Client: How does an antibody grip a site where exposed phenylalanines and prolines, which favor nonpolar partners, sit among lysines and acids, which need water or polar partners? My target is an IPExxxVDY family protein from Flavobacteriia.

Target sequence: MCHFKIINRTSNGFLLFCPKRNLYNVSFNNLTFNFDPSEMFSFISFLDKIDTNYWEKEYENSIYEKKIPIPTLQSNFIILLNRNELNELRILLDFKTLKQLLKSGEINYKIIYN

Starting antibody Fv: VH: DVQLQESGPSLVKPSQTLSLTCSVTGDSITNDFWSWIRKFPGNRLEYMGYVYDDDFPYYNPSLKSRISITRDTSKNQYYLDLNSVTTEDTATYYCANFELEYWGQGTLVTVSA VL: DIVLTQSPATLSVTPGNSVSLSCRASQSVKKSLHWYQQKSHESPRLLIKYASHLASGIPSRFRGRGRGTRFRLSINSVETEDFGMYFCQQSYSAVKTFGGGTKLEIK

Modelled complex:
Amino acid sequence: MCHFKIINRTSNGFLLFCPKRNLYNVSFNNLTFNFDPSEMFSFISFLDKIDTNYWEKEYENSIYEKKIPIPTLQSNFIILLNRNELNELRILLDFKTLKQLLKSGEINYKIIYN
Amino acid sequence: DVQLQESGPSLVKPSQTLSLTCSVTGDSITNDFWSWIRKFPGNRLEYMGYVYDDDFPYYNPSLKSRISITRDTSKNQYYLDLNSVTTEDTATYYCANFELEYWGQGTLVTVSA
Amino acid sequence: DIVLTQSPATLSVTPGNSVSLSCRASQSVKKSLHWYQQKSHESPRLLIKYASHLASGIPSRFRGRGRGTRFRLSINSVETEDFGMYFCQQSYSAVKTFGGGTKLEIK
């Protein structure tokens, strides 16, 4: 059984960790990610390298309101974020930042698995 | 820059409790999960467990109910208690962060009558 | 527990030559495999994280590769400061485990 701890929270997301399974659950807007530690590291590293200015300029004259593409493993599926959403997601995943307002809680959540 | 320092007795008698302190400087202990690791004679390393807060420890099943890892945020310290020690618990004990990137210098604890 | 088996146990090398160290996992750890150096009377030093990512401040002569159950650490043009013990460590499972180590010594 996975007893999830809330280890970070933002306006539009939360980050859960299950110690027994070494599993991260990231909820952000309508998205939920289940990561093992190496997947979590890779995702954070990818987000850190995104050049927001480049993508905003690349799609400046496009029909897309959200201009920052986040590729997925599914070749016909791309997540679009705006600058504010990307920045919030980076903050959510930087759980070594002080989260003085979050209370410790062990919660037996059912999560959506892959 | 994060620094960790182990402290505690270097000699413990069998059946007693081994108690160590890790002092963390350069970061708040609320910002990470904090680990204990030990190295036995013969270079075998064993991960003992970690703590995030008082309700969220993880312990290596090999240590079962003998181990307790706790923290004190006001002192920026966390602690290892290992109960009912035997000579087989003689090792160098290290504190480290969750991803084992920052390590203390290690403290040798000998269990001997 | 996930058992990590390192080989060889000891590797003798003349400075300037290159070496490769092996770590095999008893089951897949995906890319959650890390490499440490430990010299006498020192604490472990992280070299490579997540199979192939060089840790901060580590010289580029260190290189990691692998995934799943088979991993290697390469050291190009070994320098005198590189002699010591090398450990692999997995973080795929909640109970982290270490390999038994490879001693790198001067030939």

Consultant: It has to cover the nonpolar surface without stranding those charges. Every verdict on binding here comes from a prediction, as does every structure, and nothing is measured. Numbering runs sequentially along each chain. Antibody residues carry VH or VL, and all others belong to the target.

Client: VH Tyr50, in CDR-H2, rests against the target's Pro19. What does VH Y50K do to the strength of the complex?

Consultant: It is predicted to weaken it. The variant has no reliable pose, so new contacts can't be read. A flexible, charged lysine is probably a poor substitute for a ring lying against proline.

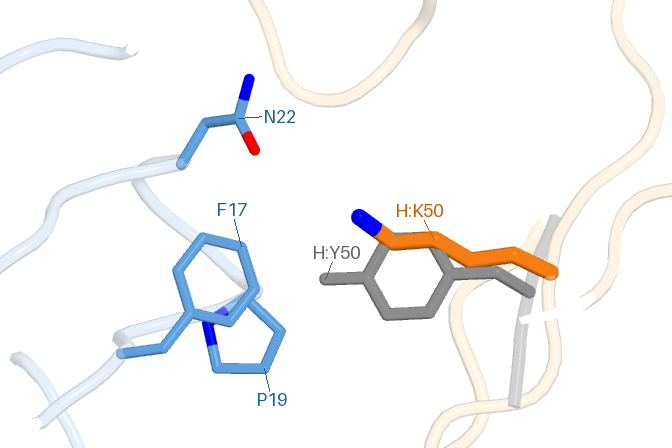
VH Y50K near target Phe17, Pro19 and Asn22, with the old side chain gray, the new one orange and target residues blue. Throughout, dashed lines are the polar contacts of just the one model drawn; the text counts only contacts that most of the models share.

Client: VH Asn31, in CDR-H1, only grazes Lys96 and Leu98. Does VH N31G sacrifice binding strength?

Consultant: No, predicted strength improves, and this becomes the parent sequence. The glycine brushes Phe95 and Lys96, while VH Glu99 gains a salt bridge to Lys96. Removing the side chain may let the loop settle more comfortably.

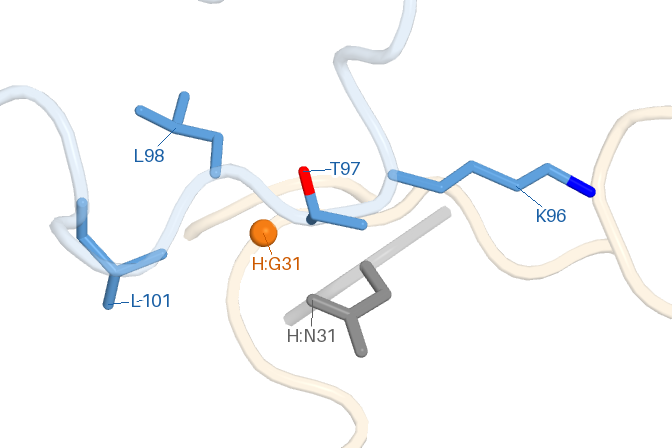
VH N31G near target Lys96, Thr97, Leu98 and Leu101.

Client: VH Asp32 in CDR-H1 lies against Lys96, and VH Phe98 in CDR-H3 against Phe17. Suppose someone swaps in VH D32R + VH F98Y. Is that an upgrade?

Consultant: No, a large predicted downgrade, with no dependable pose. Arginine may repel Lys96, or the added hydroxyl may sit badly beside Phe17, but the two effects can't be separated.

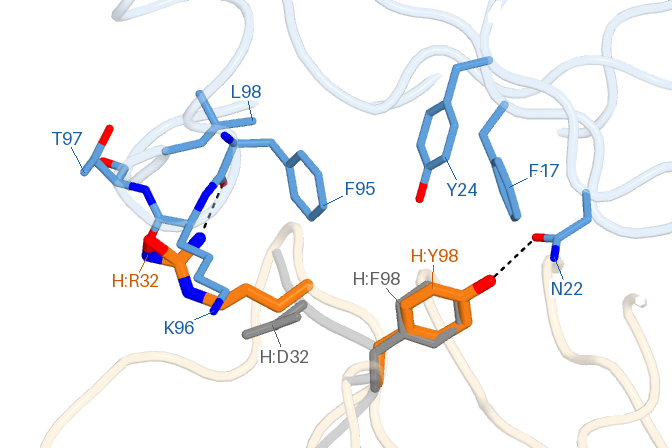
VH D32R + VH F98Y near target Phe17, Tyr24 and Lys96.

Client: What is the expected effect of VH D32G, which removes that same side chain from beside Lys96?

Consultant: It is expected to have little effect, so the parent sequence stays. Glycine makes no lasting contact, and the VH Glu99 salt bridge to Lys96 disappears too. That suggests pairing with this lysine contributes little here.

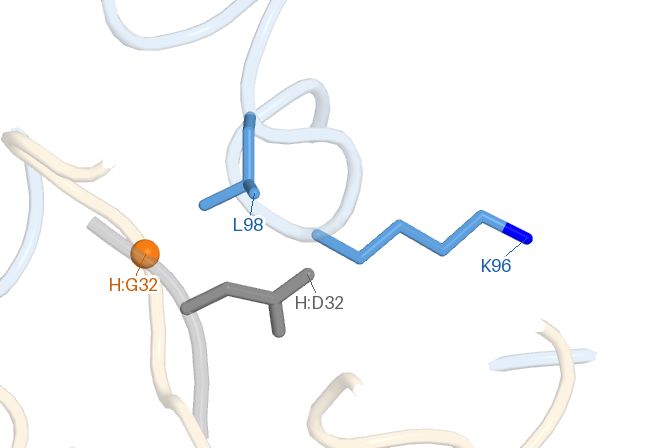
VH D32G near target Lys96 and Leu98.

Client: VH Tyr50 touches Pro19, and VL Ser32 in CDR-L1 hydrogen-bonds to the Ser38 backbone. What does VH Y50F + VL S32K do to the complex?

Consultant: It weakens it sharply in the prediction, leaving no trustworthy pose. Phenylalanine keeps the ring, so I suspect lysine is too long for the serine's place, though the lost tyrosine hydroxyl could also matter.

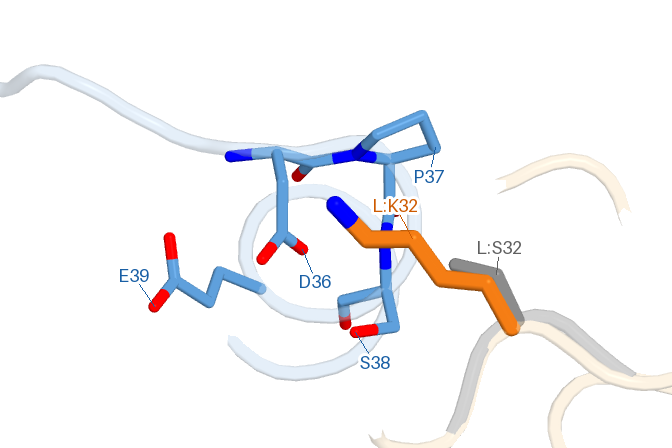
VL S32K, laid onto the earlier design's pose, near target Asp36, Pro37, Ser38 and Glu39.

Client: Does VH Y50R, replacing the ring on Pro19 with arginine, sacrifice binding strength?

Consultant: Yes, predicted strength is sacrificed. Arginine hydrogen-bonds to the Pro19 backbone, but the ring's packing goes, as does the VH Glu99 bridge to Lys96. As with lysine, a long cation seems to suit this spot less than tyrosine.

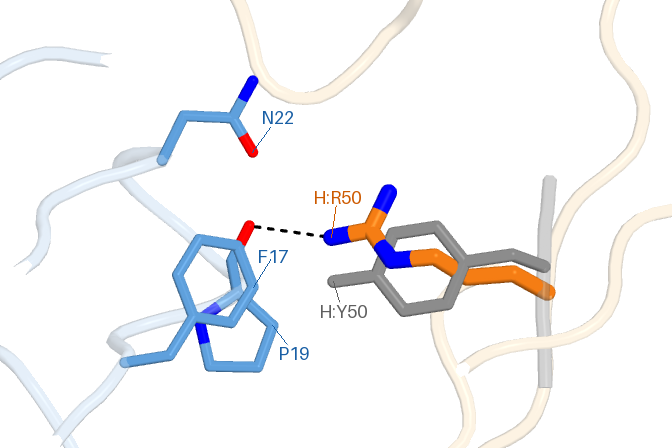
VH Y50R near target Phe17, Pro19 and Asn22.

Client: VH Asp53 in CDR-H2 forms a salt bridge with Lys5, and VL Tyr50 in CDR-L2 covers Pro37, Ser38 and Phe41. Would VH D53Y + VL Y50L be an upgrade?

Consultant: No, it is computed to be a severe downgrade, and no convincing pose emerges. The cause could be the missing charge pair, or leucine's inability to cover what a broad ring does.

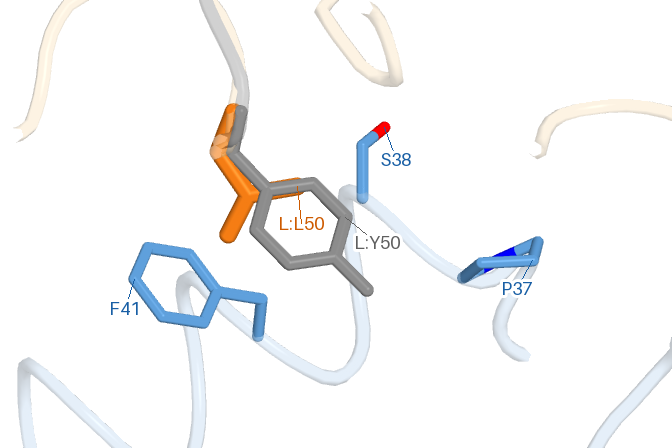
VL Y50L, laid onto the earlier design's pose, near target Pro37, Ser38 and Phe41.

Client: VH D53Y + VH N97D again replaces the partner of Lys5, along with a CDR-H3 residue that makes no steady contact. What is the expected effect?

Consultant: Essentially none is expected, and neither mutation is kept. VH Tyr53 hydrogen-bonds to the Ile6 backbone and meets Leu102, while VH Asp97 stays out of contact. VH Phe56 gains contact with Glu106, and VL Ser93 loses a backbone hydrogen bond to Asn22. Gains and losses may cancel. Since VH D53Y is tolerated here, VL Y50L is the likelier culprit in the previous variant.

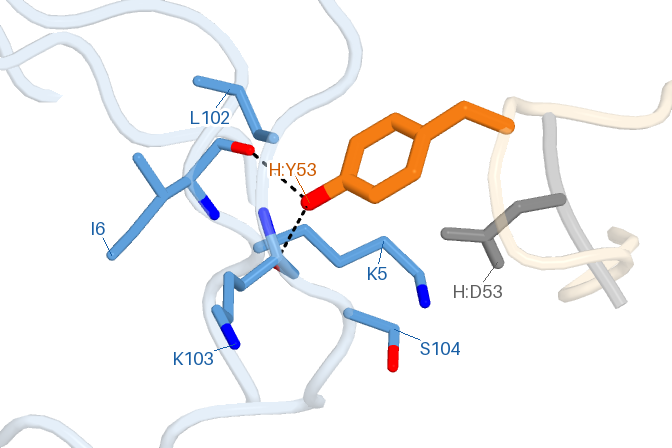
VH D53Y near target Lys5, Ile6 and Leu102.

Client: VL Ser32 bonds to the Ser38 backbone. What does VL S32N do to the strength of the complex?

Consultant: It strengthens the modelled complex and joins the parent sequence. The pose shifts, and asparagine keeps the backbone bond, adds hydrogen bonds to Asp36 and Ser38, and nestles against Ser38. Its amide, both donor and acceptor, probably reaches partners that serine cannot.

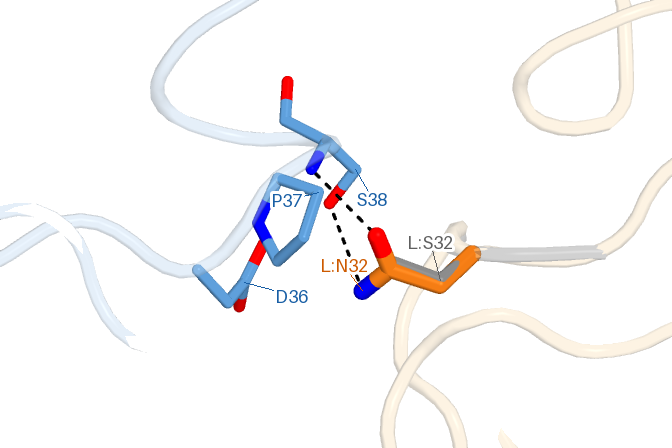
VL S32N, with the old binder laid onto the new pose, near target Asp36, Pro37 and Ser38.

Client: VH Tyr52 in CDR-H2 leans on Lys5 and Ile7, and VL Tyr92 in CDR-L3 on Asp36. Does VH Y52E + VL Y92K sacrifice strength?

Consultant: Yes, predicted strength falls. In a shifted pose, the glutamate forms a salt bridge with Lys5 and touches Pro19, which VH Phe33, VH Tyr50 and VH Phe98 now also reach. The new lysine finds no steady partner. The added contacts apparently don't repay the loss of two rings, though either mutation could dominate.

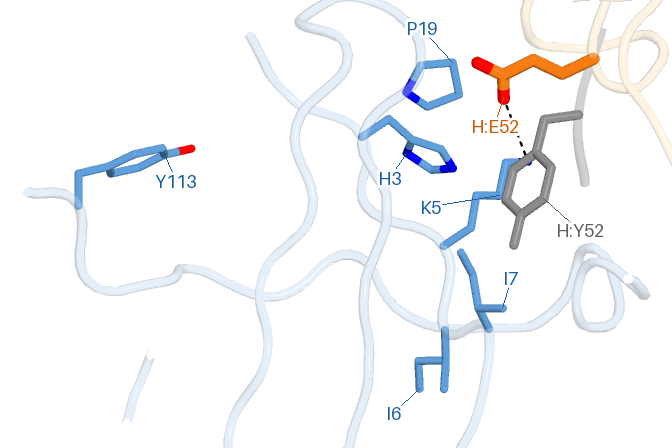
VH Y52E near target Lys5, Ile7 and Pro19.

Client: Suppose someone swaps in VH Y52L + VH P57N, replacing that tyrosine on Lys5 and Ile7 and a CDR-H2 proline with no regular contact. Is that an upgrade?

Consultant: Yes, a predicted upgrade, and both are carried forward. The pose moves, the leucine meets Leu101, and VH Phe56 gains Phe17. The asparagine stays off the target. A smaller nonpolar side chain may fit better, or losing proline may relax the loop.

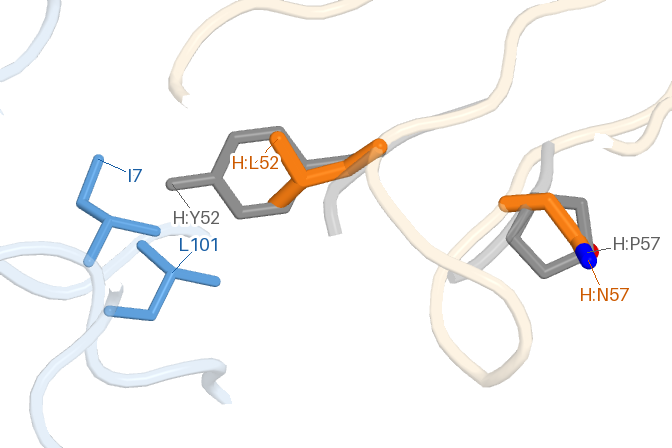
VH Y52L + VH P57N, with the old binder laid onto the new pose, near target Ile7 and Leu101.

Client: VH Phe56 in CDR-H2 now touches Lys5, Phe17 and Pro19, while VL Val95 in CDR-L3 has no stable contact. What is the expected effect of VH F56T + VL V95T?

Consultant: It is expected to enhance binding, and both enter the parent sequence. VH Thr56 keeps only Lys5, and VL Thr95 makes no steady contact, but VH Leu52 now reaches Phe17 and VH Tyr58 reaches Pro19. Removing a bulky ring may let its neighbors close in, although neither mutation is seen alone.

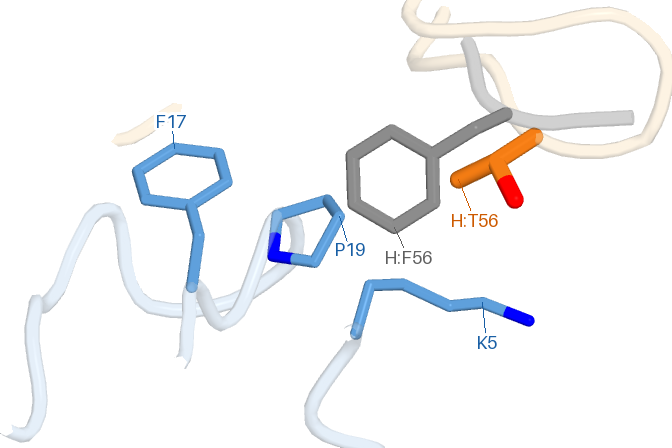
VH F56T near target Lys5, Phe17 and Pro19.

Client: VL Lys30 in CDR-L1 forms salt bridges with Asp36 and Glu39, and VL Ser91 in CDR-L3 bonds through its backbone to Asn22. What does VL K30I + VL S91T do to the complex?

Consultant: It is predicted to weaken it greatly. Threonine keeps the backbone bond, but isoleucine only skims Asp36 and Ser38, while VH Leu52 leaves Phe17 and VH Tyr58 leaves Pro19. Depriving two acids of their positive partner is the likeliest cause, though threonine may contribute.

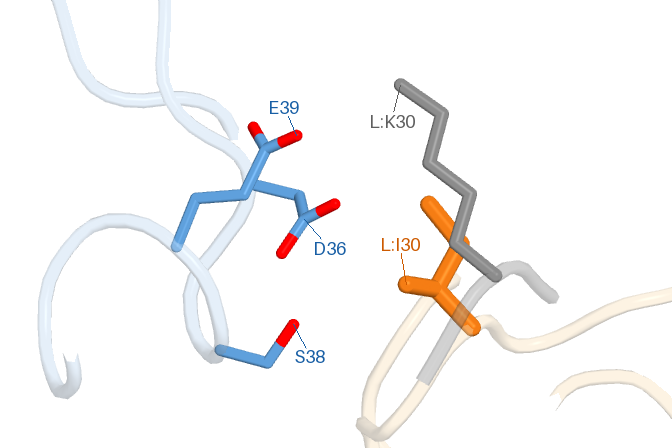
VL K30I near target Asp36, Ser38 and Glu39.

Client: VH Phe33 in CDR-H1 sits against Phe17. Does VH F33Y sacrifice binding strength?

Consultant: Yes, a great deal in the prediction. The ring still meets Phe17, but VH Leu52 loses Phe17, VH Tyr58 loses Pro19, and VH Glu99 loses Lys96. The hydroxyl probably lacks room or a polar partner, and so disturbs the surrounding fit.

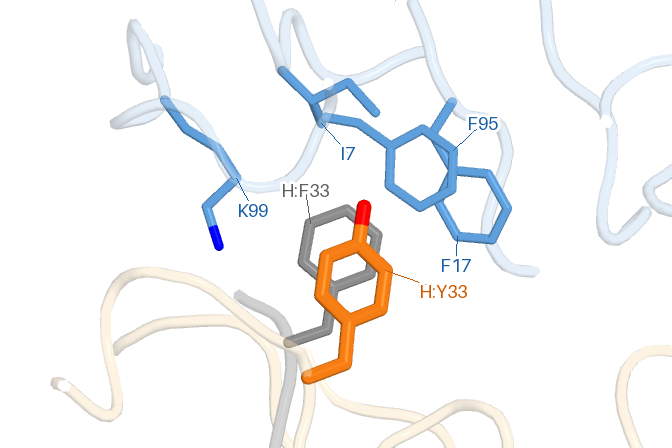
VH F33Y near target Ile7, Phe17, Phe95 and Lys99.

Client: VH Leu52 also contacts Phe17. Would VH L52F be an upgrade?

Consultant: No, a computed downgrade. Phenylalanine lies against Ile7 instead, and VH Tyr58 loses Pro19. The ring seems too bulky for leucine's place, which fits the earlier gain when tyrosine is replaced here alongside VH P57N.

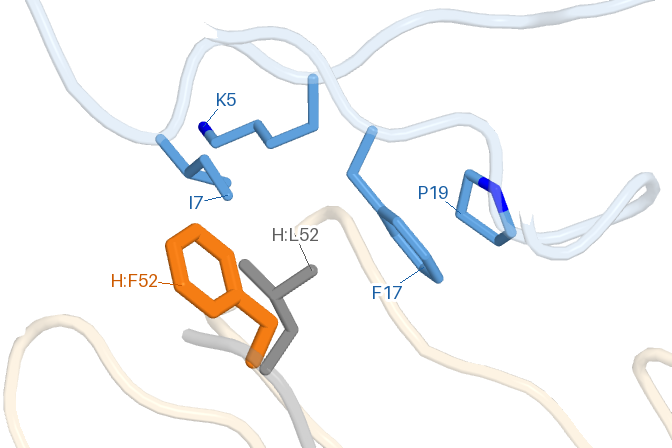
VH L52F near target Lys5, Ile7, Phe17 and Pro19.

Client: VL Asn32 hydrogen-bonds to Asp36 and Ser38. What is the expected effect of VL N32Q?

Consultant: It is expected to diminish binding severely, and the pose becomes uncertain. Glutamine offers the same amide one carbon farther out, probably overshooting those partners. The poor result for the variant with lysine here also fits a limit on length.

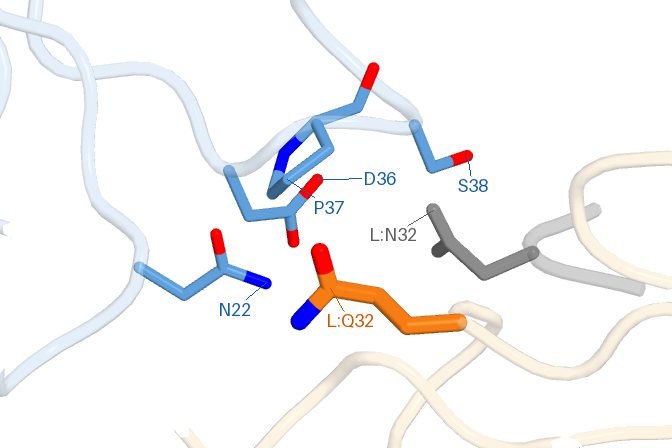
VL N32Q near target Asn22, Asp36, Pro37 and Ser38.

Client: Which design comes out best overall?

Consultant: The one with VH N31G + VH Y52L + VH F56T + VH P57N + VL S32N + VL V95T. It is predicted to bind far better than the starting Fv, and its interface is modelled with confidence.

Its sequence: VH: DVQLQESGPSLVKPSQTLSLTCSVTGDSITGDFWSWIRKFPGNRLEYMGYVLDDDTNYYNPSLKSRISITRDTSKNQYYLDLNSVTTEDTATYYCANFELEYWGQGTLVTVSA VL: DIVLTQSPATLSVTPGNSVSLSCRASQSVKKNLHWYQQKSHESPRLLIKYASHLASGIPSRFRGRGRGTRFRLSINSVETEDFGMYFCQQSYSATKTFGGGTKLEIK

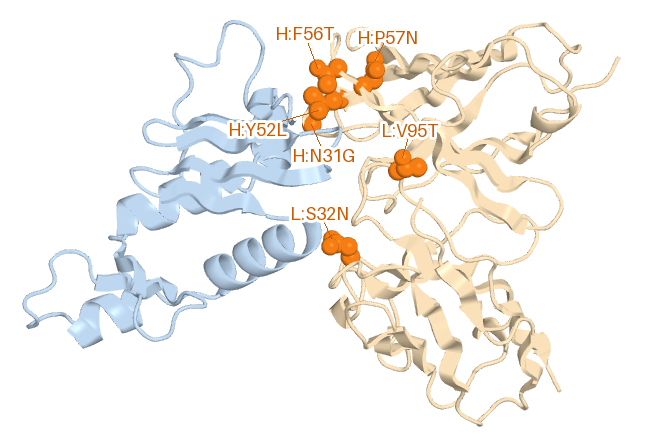
The whole final complex, with the target pale blue, the binder pale orange and side chains that differ from the start as orange spheres.

Client: So what does this target want from a binder?

Consultant: The predictions favor closely fitted nonpolar cover for Phe17, from VH Phe33, VH Leu52 and VH Phe98, with VH Tyr58 on Pro19, a small VH Thr56 beside Lys5, and glycine at VH position 31. Around Asp36, Ser38 and Glu39, they favor a positive charge at VL Lys30 and a short amide at VL Asn32. Broad rings appear worth keeping at VL Tyr50, over Pro37 and Phe41, and at VL Tyr92, against Asp36. The evidence for those rings, and for VL Lys30, VH Thr56 and VH Phe98, comes only from paired mutations. Salt bridges to Lys5 and Lys96 look more dispensable.

They disfavor a hydroxyl at VH position 33, a cation at VH position 50, a bulky ring at VH position 52, and a longer side chain at VL position 32. At this site, a single extra oxygen or carbon can cost a great deal of predicted binding strength.